Changes to a minibinder against a Zf-CGNR protein

The target was the Zf-CGNR multi-domain protein from Deinococcus wulumuqiensis, or possibly one domain of it.

Target sequence: MPLKTYDTQSDIRSQMSFTRYYETLLGLTERLINSHDVMRQEPESLHTVDDLLALLGDAPFPRPAFRPSDVARVRSIREHLRHLFLDDSLEGALNLALQNVQTRIRVASPGGQGLLAVPAETSASRQVYAASLIGLAWAFEQYGSERFRTCQATPCEDVFVDTTKNGQRRFCGPRCANRAHSRAFRERESVT

Starting binder: MPDILSEAYKLLRELAKQGKIKDGREFQKAFYKYISSDDGSDKEAEKKFRKFLEKLKEALRKR

Modelled complex:
Amino acid sequence: MPLKTYDTQSDIRSQMSFTRYYETLLGLTERLINSHDVMRQEPESLHTVDDLLALLGDAPFPRPAFRPSDVARVRSIREHLRHLFLDDSLEGALNLALQNVQTRIRVASPGGQGLLAVPAETSASRQVYAASLIGLAWAFEQYGSERFRTCQATPCEDVFVDTTKNGQRRFCGPRCANRAHSRAFRERESVT
Amino acid sequence: MPDILSEAYKLLRELAKQGKIKDGREFQKAFYKYISSDDGSDKEAEKKFRKFLEKLKEALRKR
Repeated sequence: MPLKTYDTQSDIRSQMSFTRYYETLLGLTERLINSHDVMRQEPESLHTVDDLLALLGDAPFPRPAFRPSDVARVRSIREHLRHLFLDDSLEGALNLALQNVQTRIRVASPGGQGLLAVPAETSASRQVYAASLIGLAWAFEQYGSERFRTCQATPCEDVFVDTTKNGQRRFCGPRCANRAHSRAFRERESVT
Repeated sequence: MPDILSEAYKLLRELAKQGKIKDGREFQKAFYKYISSDDGSDKEAEKKFRKFLEKLKEALRKR
């Protein structure tokens, strides 16, 4: 057996639970897609490498350092992921995209509930892409395509996976929910 | 590049509505090649992706 070479990603994944790992990738993916938010005064939030680092937070996978050119590539990946998220044939679209990316299988921490699919790309932007596809694939299996939604509080374009027990989440958050309810009330009064 | 992707997806939706594409396989390959380019070859990768976009436009025009 050759000497085992540890890296920071391998150690982190060995310490995370199966569910927490995939929920972290899904959360990253939602933050990435929603990093362009038409409801903000400045809709685009990804301008610099520091913005990419802030987006990733404590991501459970290693990557090479971001370069300035990665900002535009991650923006392109974001737009592609938004379209995948909303694809009428989500399972097929995810499987086609997954065929192109590099992934590896790793064991979870002791007491885990399964194996981890981890990104194994050689560039920072492709690591983000592969990690995002893994998160979406896991979410599809857990919740089904009907739970992949766009916020119903127009003009908001945020996406989310509805992980609630009742499956009735319609808005990306309380602010949009309140805005939509207030608008609907006023519109009904105008018609009468 | 965001503008190019927005245009590509509009074309893909229209082609799908017309039944002119089965799935997004070729687009997925083209996109992955685009994001796999080195910084020094970004212009060449964008040129190749634009050629793919022209194929979509041509397919839409063939009725």

All structures and outcomes here are predictions from a structural model, and none was verified by measurement.

The first mutant carried Tyr32→Phe in the binder's second helix. The tyrosine had packed against the target's Asn100, Val101, Glu121, Arg126 and Tyr129, and hydrogen-bonded to Glu121. With this change, the predicted association deteriorated sharply, and the starting design remained the parent. The model could no longer place the binder reliably. Phenylalanine lacks only the hydroxyl, so this arrangement may have depended on the bond to Glu121.

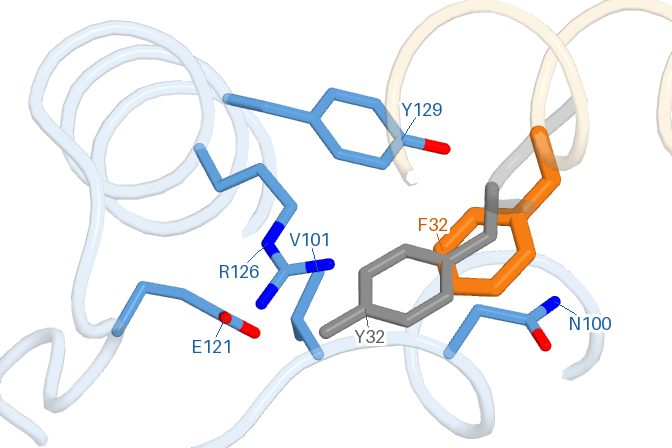
Tyr32→Phe beside target Asn100, Glu121, Arg126 and Tyr129, with the old side chain gray, the new one orange and target residues blue. Throughout, dashed lines are the polar contacts of just the one model drawn; only those that persist from model to model count as bonds in the text.

Next came Phe31→Leu + Ile35→Val + Ser37→Leu + Asp38→Glu. In the second helix, Phe31 had rested on target Ser76, Ile77, His80 and Tyr129, and Ile35 on Ile77, Arg126 and Tyr129. The two loop residues had bonded through their backbones to target Arg73. This mutant was predicted to be a far weaker binder than the parent and was dropped. It had no dependable pose. Shrinking two neighboring hydrophobic side chains may have left the interface underfilled, though the loop changes could also have contributed.

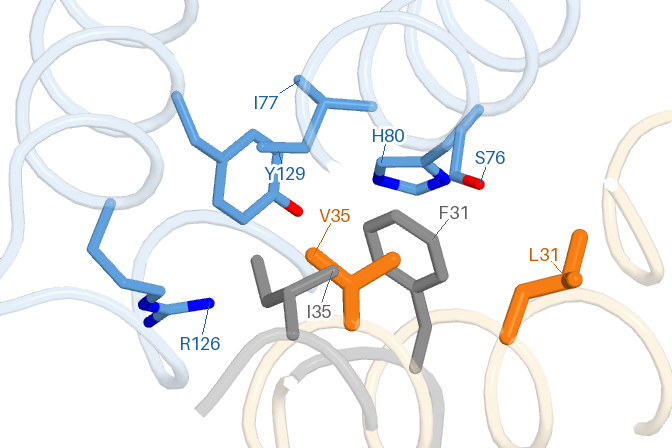
Ile35→Val and Phe31→Leu with target Ser76, Ile77, His80, Arg126 and Tyr129.

Ser6→Arg replaced a first-helix residue that had no consistent contact with the target. In the modelled complex, the mutant bound more favorably and became the parent. The arginine lay against target His36 and formed a salt bridge with Glu79, which apparently outweighed the nearby positive charge of Arg78. The whole binder shifted: Pro2 settled on target Ala72 and Arg75, while binder Asp23 and Arg25 left target Leu96. A long, positive side chain probably gave the first helix an anchor that serine could not reach.

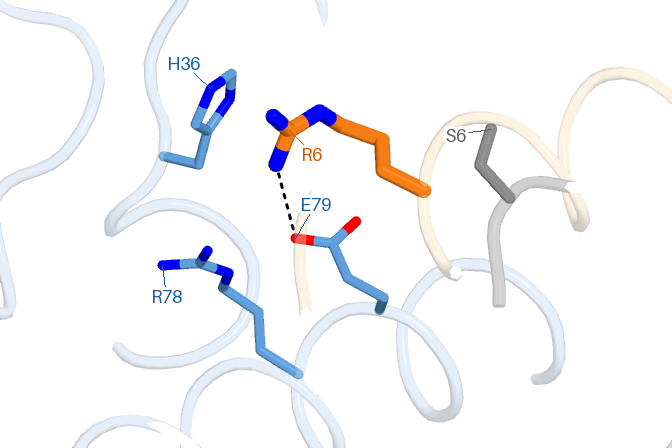
Ser6→Arg with target His36, Arg78 and Glu79.

Asp38→Trp altered the loop after the second helix, where the aspartate now made a salt bridge with target Arg126 and a backbone hydrogen bond to Arg67. On this prediction, the change would make binding weaker, and it was not kept. Tryptophan packed on target Arg73 and Ile77 and bonded to Arg73 through its backbone, but binder Tyr34 and Ser37 lost their own backbone bonds to that arginine. The added bulk seemed poor compensation for a negative charge among the target's arginines.

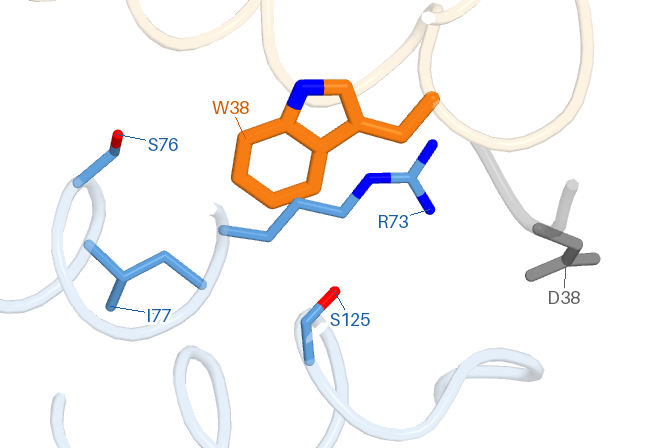
Asp38→Trp with target Arg73, Ser76, Ile77 and Ser125, the old binder overlaid on the new pose.

Tyr34→Glu replaced a second-helix ring that had lain on target Arg73 and Ser76, its backbone bonded to Arg73. The computed association deteriorated greatly, so the parent stood. Glutamate made no lasting contact, despite the nearby arginine. Binder Tyr32 gained contacts with target His80 and Leu96, but Pro2 came off target Ala72. The position probably needed a broad packing surface more than a complementary charge.

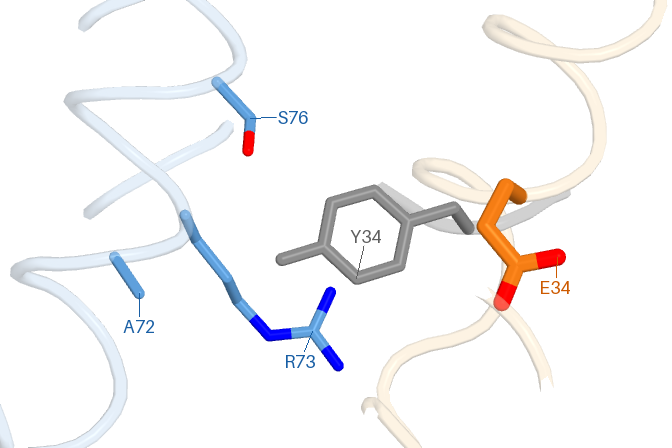
Tyr34→Glu with target Ala72, Arg73 and Ser76.

Tyr9→Phe + Gln28→His + Tyr32→Phe spanned the first two helices. Tyr9 had packed on target Glu79, His80 and His83 and hydrogen-bonded to His80. Gln28 had touched target Leu96, and Tyr32 had rested on His80, Asn100 and Tyr129. Carrying these changes, the binder was predicted to be stronger, and all three went forward. Phe9 kept the tyrosine's packing partners, His28 packed and hydrogen-bonded with target His83, and Phe32 lay on target His80, Leu96, Ala97 and Asn100.

Tyr32→Phe had been very costly on its own in the starting design. In the shifted parent, however, Tyr32 no longer bonded to target Glu121, so its hydroxyl may have become dispensable, letting a plain ring suit the greasy Leu96 and Ala97 surface. The gain could not be assigned to any one change.

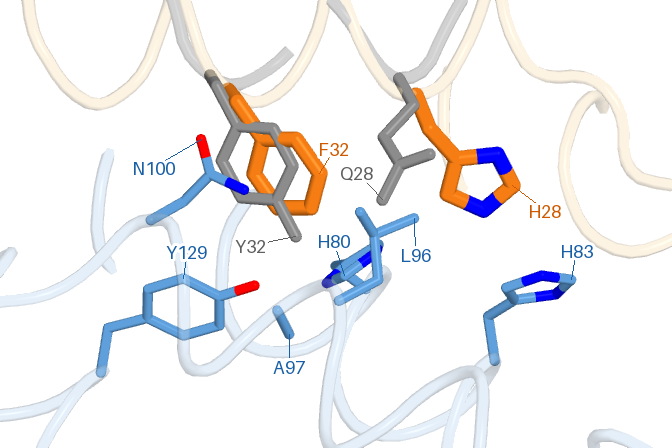
Tyr32→Phe and Gln28→His with target His80, His83, Leu96, Ala97, Asn100 and Tyr129.

Lys10→Arg exchanged positive side chains in the first helix, where lysine had formed a salt bridge with target Glu157. In the model, the mutant bound about as favorably as the parent, which was retained. The arginine found no regular partner, suggesting that this bridge contributed little.

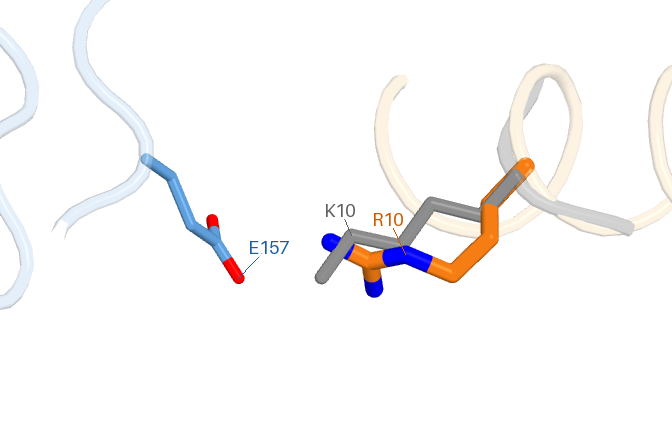
Lys10→Arg with target Glu157.

Ser36→Lys lengthened a residue at the end of the second helix whose backbone had bonded to target Arg126. The prediction left binding essentially no different, and the parent again stayed. Lysine preserved the backbone bond and reached target Asn100, packing and hydrogen-bonding there. The cost of ordering a long, flexible side chain may have offset those contacts.

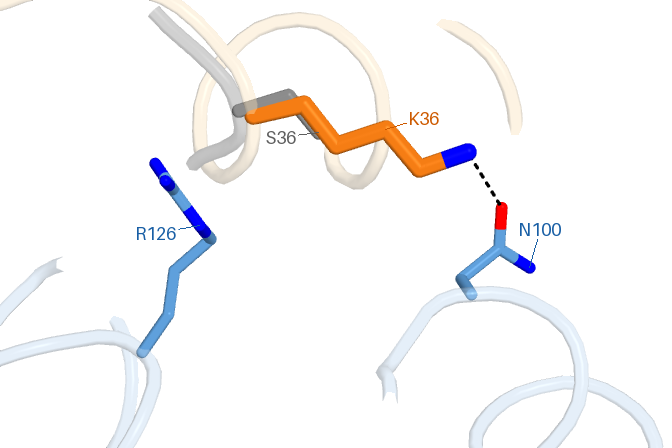
Ser36→Lys with target Asn100 and Arg126.

Pro2→Ala + Arg6→Leu + Leu12→Ala all fell in the first helix. Pro2 had packed on target Arg75, Arg6 had engaged His36 and Glu79, and Leu12 had only grazed His83. With these changes, the predicted association fell away steeply, and the mutant was set aside. No trustworthy pose emerged. Losing the salt bridge to Glu79 was a plausible cause, given the earlier effect of Ser6→Arg, but the two alanines also removed packing surface.

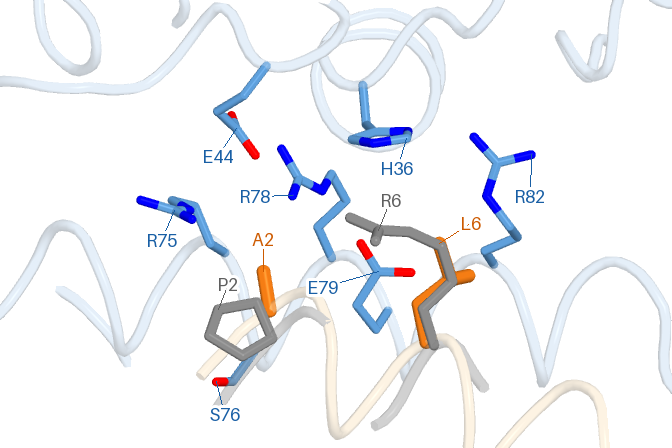
Arg6→Leu and Pro2→Ala, overlaid on the parent's pose, with target His36, Arg75, Arg78 and Glu79.

Pro2→Leu + Leu12→Phe + Phe31→Tyr + Asp42→Ala touched all three helices. Besides the Pro2 and Leu12 contacts just described, Phe31 had packed on target Ser76 and His80, and Asp42 had paired with target Arg73. The resulting binder was expected to be much weaker and was discarded. Its placement was too uncertain to read contacts from. Larger side chains, including a hydroxyl at position 31, may have crowded the interface, but none was tested alone.

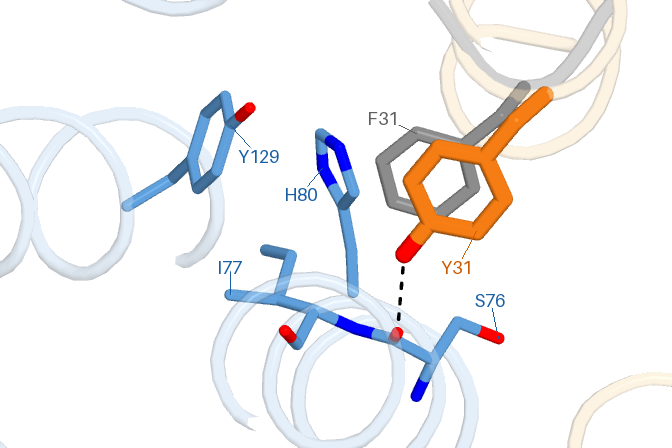
Phe31→Tyr with target Ser76, Ile77, His80 and Tyr129.

The next mutant combined Lys10→Arg + Ala16→Glu + Ser36→Lys + Asp42→Val. Lys10 had paired with target Glu157, the Ser36 backbone with Arg126, and Asp42 with Arg73, while Ala16 in the first helix had no regular contact. In the computed complex, this mutant bound more favorably and became the parent. Arg10 now held the bridge to target Glu157, and Lys36 reached target Asn100. Binder Leu12 packed on target His83, and binder Arg13 moved from His83 to bond with the backbone of target Leu86.

Yet Glu16 sat near the like charge of target Asp87, and Val42 gave up a salt bridge and merely brushed Arg73. Since the changes at 10 and 36 had each been neutral alone, the gain presumably came from the other two or from the combination. The contacts did not clearly explain it.

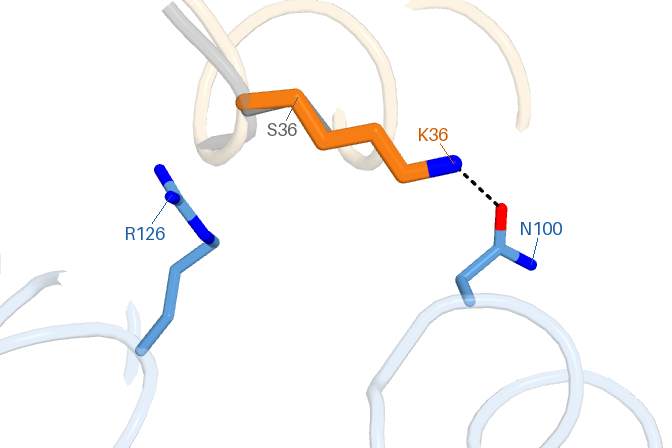
Ser36→Lys with target Asn100 and Arg126.

Pro2→Gly removed the ring at the start of the first helix, which had packed on target Ala72 and Arg75. On this prediction, binding would be weaker, so proline stayed. Glycine only skimmed target Glu79, and farther away binder Leu12 left target His83 and Phe31 left Ile77. Proline probably supplied both a small packing surface and a rigid start to the helix.

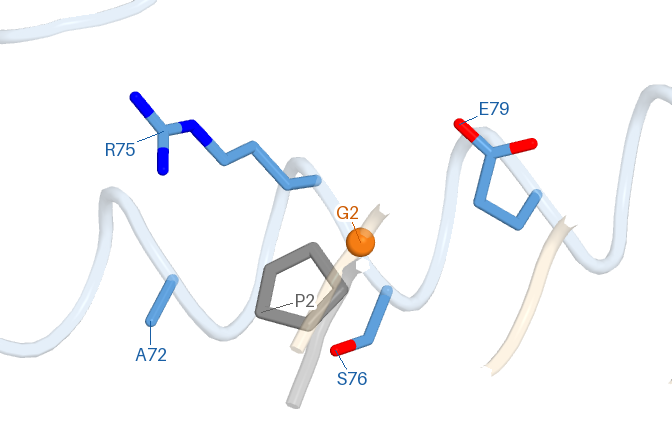
Pro2→Gly with target Ala72, Arg75, Ser76 and Glu79.

Arg6→Lys + Arg10→Val + Asp38→Glu + Asp39→Ile altered four charged residues. Arg6 had paired with target Glu79 and Arg10 with Glu157, and the Asp38 backbone had bonded to Arg73. Asp39, opening the third helix, had bridged target Arg67 and Arg73 and hydrogen-bonded to Ser69. The modelled association deteriorated severely, and the parent was kept. The binder found no convincing position. Replacing Asp39 with a hydrophobic residue was one likely liability, though the mutant did not isolate it or show whether lysine could serve at position 6.

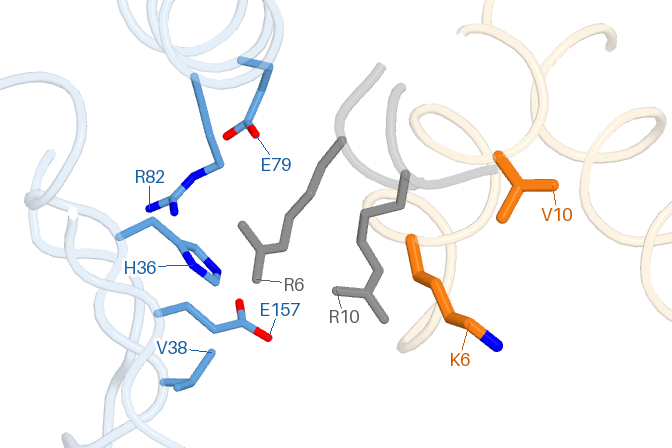
Arg6→Lys and Arg10→Val, overlaid on the parent's pose, with target His36, Glu79 and Glu157.

In Phe9→Glu + Arg13→Lys + Phe31→Leu, the old residues had covered much of the target's helical face: Phe9 on Glu79, His80 and His83, Arg13 on Leu86, and Phe31 on Ser76, Ile77 and His80. This binder was predicted to be far weaker than the parent and went no further. The model gave it no reliable pose. Two rings beside target His80 had gone at once, and a glutamate at position 9 might also have been repelled by target Glu79.

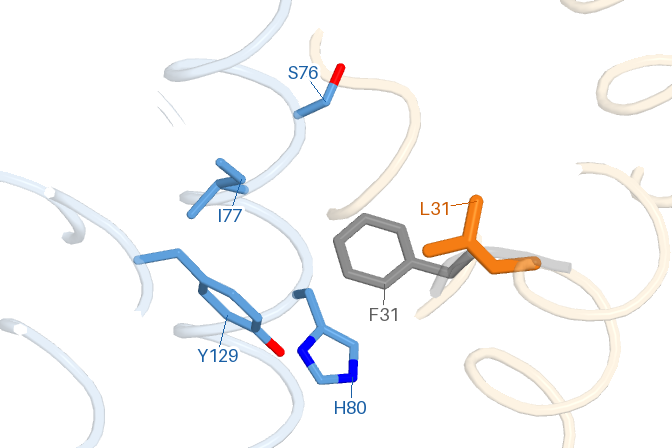
Phe31→Leu, overlaid on the parent's pose, with target Ser76, Ile77, His80 and Tyr129.

Leu5→Val shortened a first-helix side chain that had packed on target Ser76. In the model, the mutant bound less favorably, and leucine was retained. Valine touched target Glu79 instead. Binder Phe9 lost that glutamate, His28 switched its hydrogen bond from target His83 to His80, and the Asp38 backbone released target Arg73. Leucine's reach, and perhaps its better fit to a helix, seemed to keep the surrounding contacts in register.

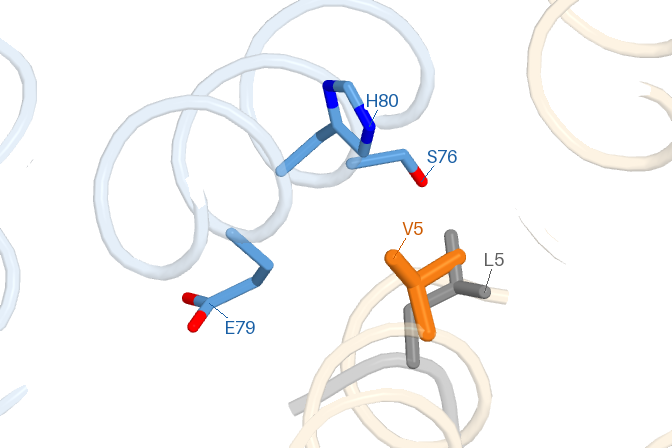
Leu5→Val with target Ser76, Glu79 and His80.

Pro2→Ser + Phe9→Asn + Ser37→Gln + Asp39→Leu involved both ends of the interface. Pro2 had rested on target Ala72 and Arg75, and Phe9 on Glu79, His80 and His83. The Ser37 backbone and the Asp39 side chain had both held target Arg73. By this prediction, binding would be much weaker, and the changes were rejected. The pose was unresolved. Trading packing residues for small polar ones while removing the charge at 39 probably did several kinds of damage together.

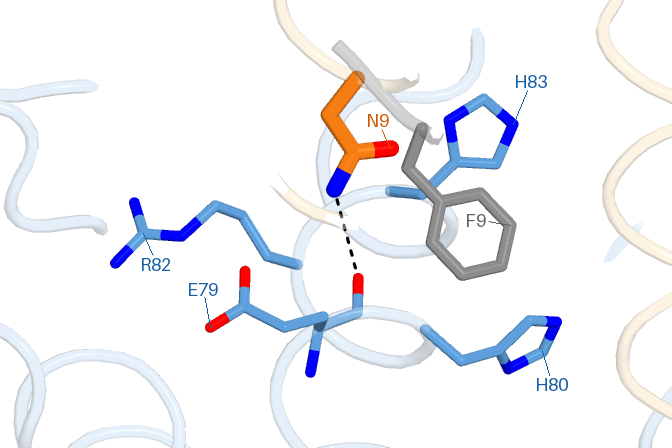
Phe9→Asn with target Glu79, His80, Arg82 and His83.

In Arg13→Ser + Glu16→Gln + Ile35→Thr, Arg13 had packed and hydrogen-bonded with target Leu86, Glu16 had lain near Asp87, and Ile35 had packed on Tyr129 with its backbone bonded to Arg126. The predicted association deteriorated drastically, leaving the parent in place. No credible pose was found. Any relief of repulsion at position 16 may have been outweighed by losing the reach of Arg13 or the hydrophobic bulk of Ile35.

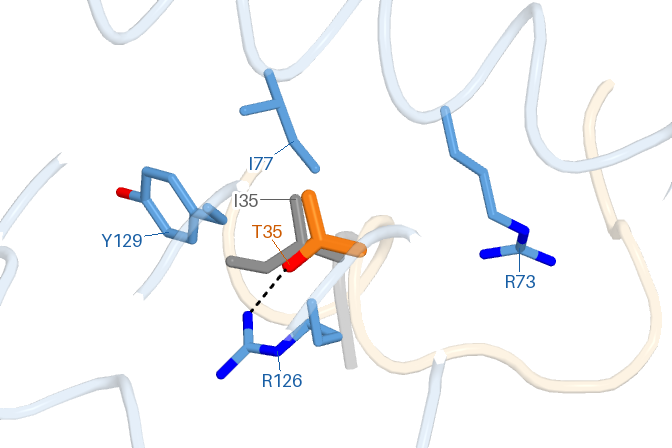
Ile35→Thr with target Arg73, Ile77, Arg126 and Tyr129.

The best design therefore carried Ser6→Arg + Tyr9→Phe + Lys10→Arg + Ala16→Glu + Gln28→His + Tyr32→Phe + Ser36→Lys + Asp42→Val. It was predicted to bind far better than the starting binder, with a confidently modelled interface.

Final binder: MPDILREAFRLLRELEKQGKIKDGREFHKAFFKYIKSDDGSVKEAEKKFRKFLEKLKEALRKR

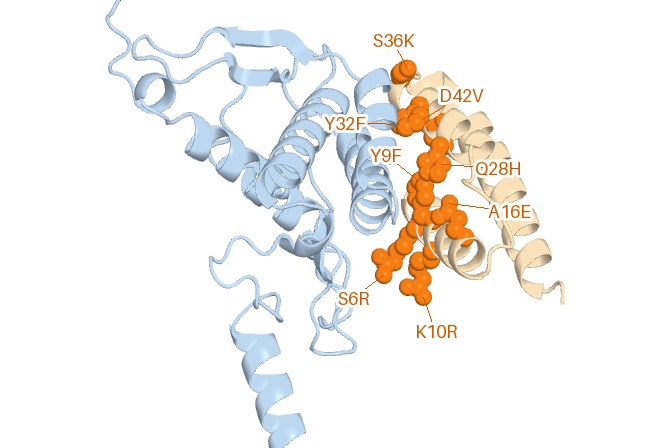
The final complex, with the target pale blue, the binder pale orange and the side chains that differ from the start shown as orange spheres.

The predictions favored a binder that covered the target helix from Ala72 to His83 with rings and hydrophobic side chains. Binder Phe9, Phe31 and Phe32 surrounded target His80, with His28 against target His83 and Ile35 on target Tyr129. Single changes supported proline at binder position 2, leucine at 5 and an aromatic ring at 34. Phenylalanine at 32 was favored only in the shifted pose and alongside Phe9 and His28.

Around that core, the predictions favored complementary charges: most clearly binder Arg6 against target Glu79, and aspartates at binder positions 38 and 39 near the target's arginines, with the loop backbone free to bond to Arg73. The choice of Lys or Arg at 10, or Ser or Lys at 36, mattered little alone. They disfavored smaller side chains at binder positions 2 and 5, glutamate at 34 and tryptophan at 38. Small or polar replacements for Phe9, Arg13 or Ile35, any tested replacement of Phe31, and hydrophobic residues at 39 also looked best avoided, though that evidence came only from combined changes.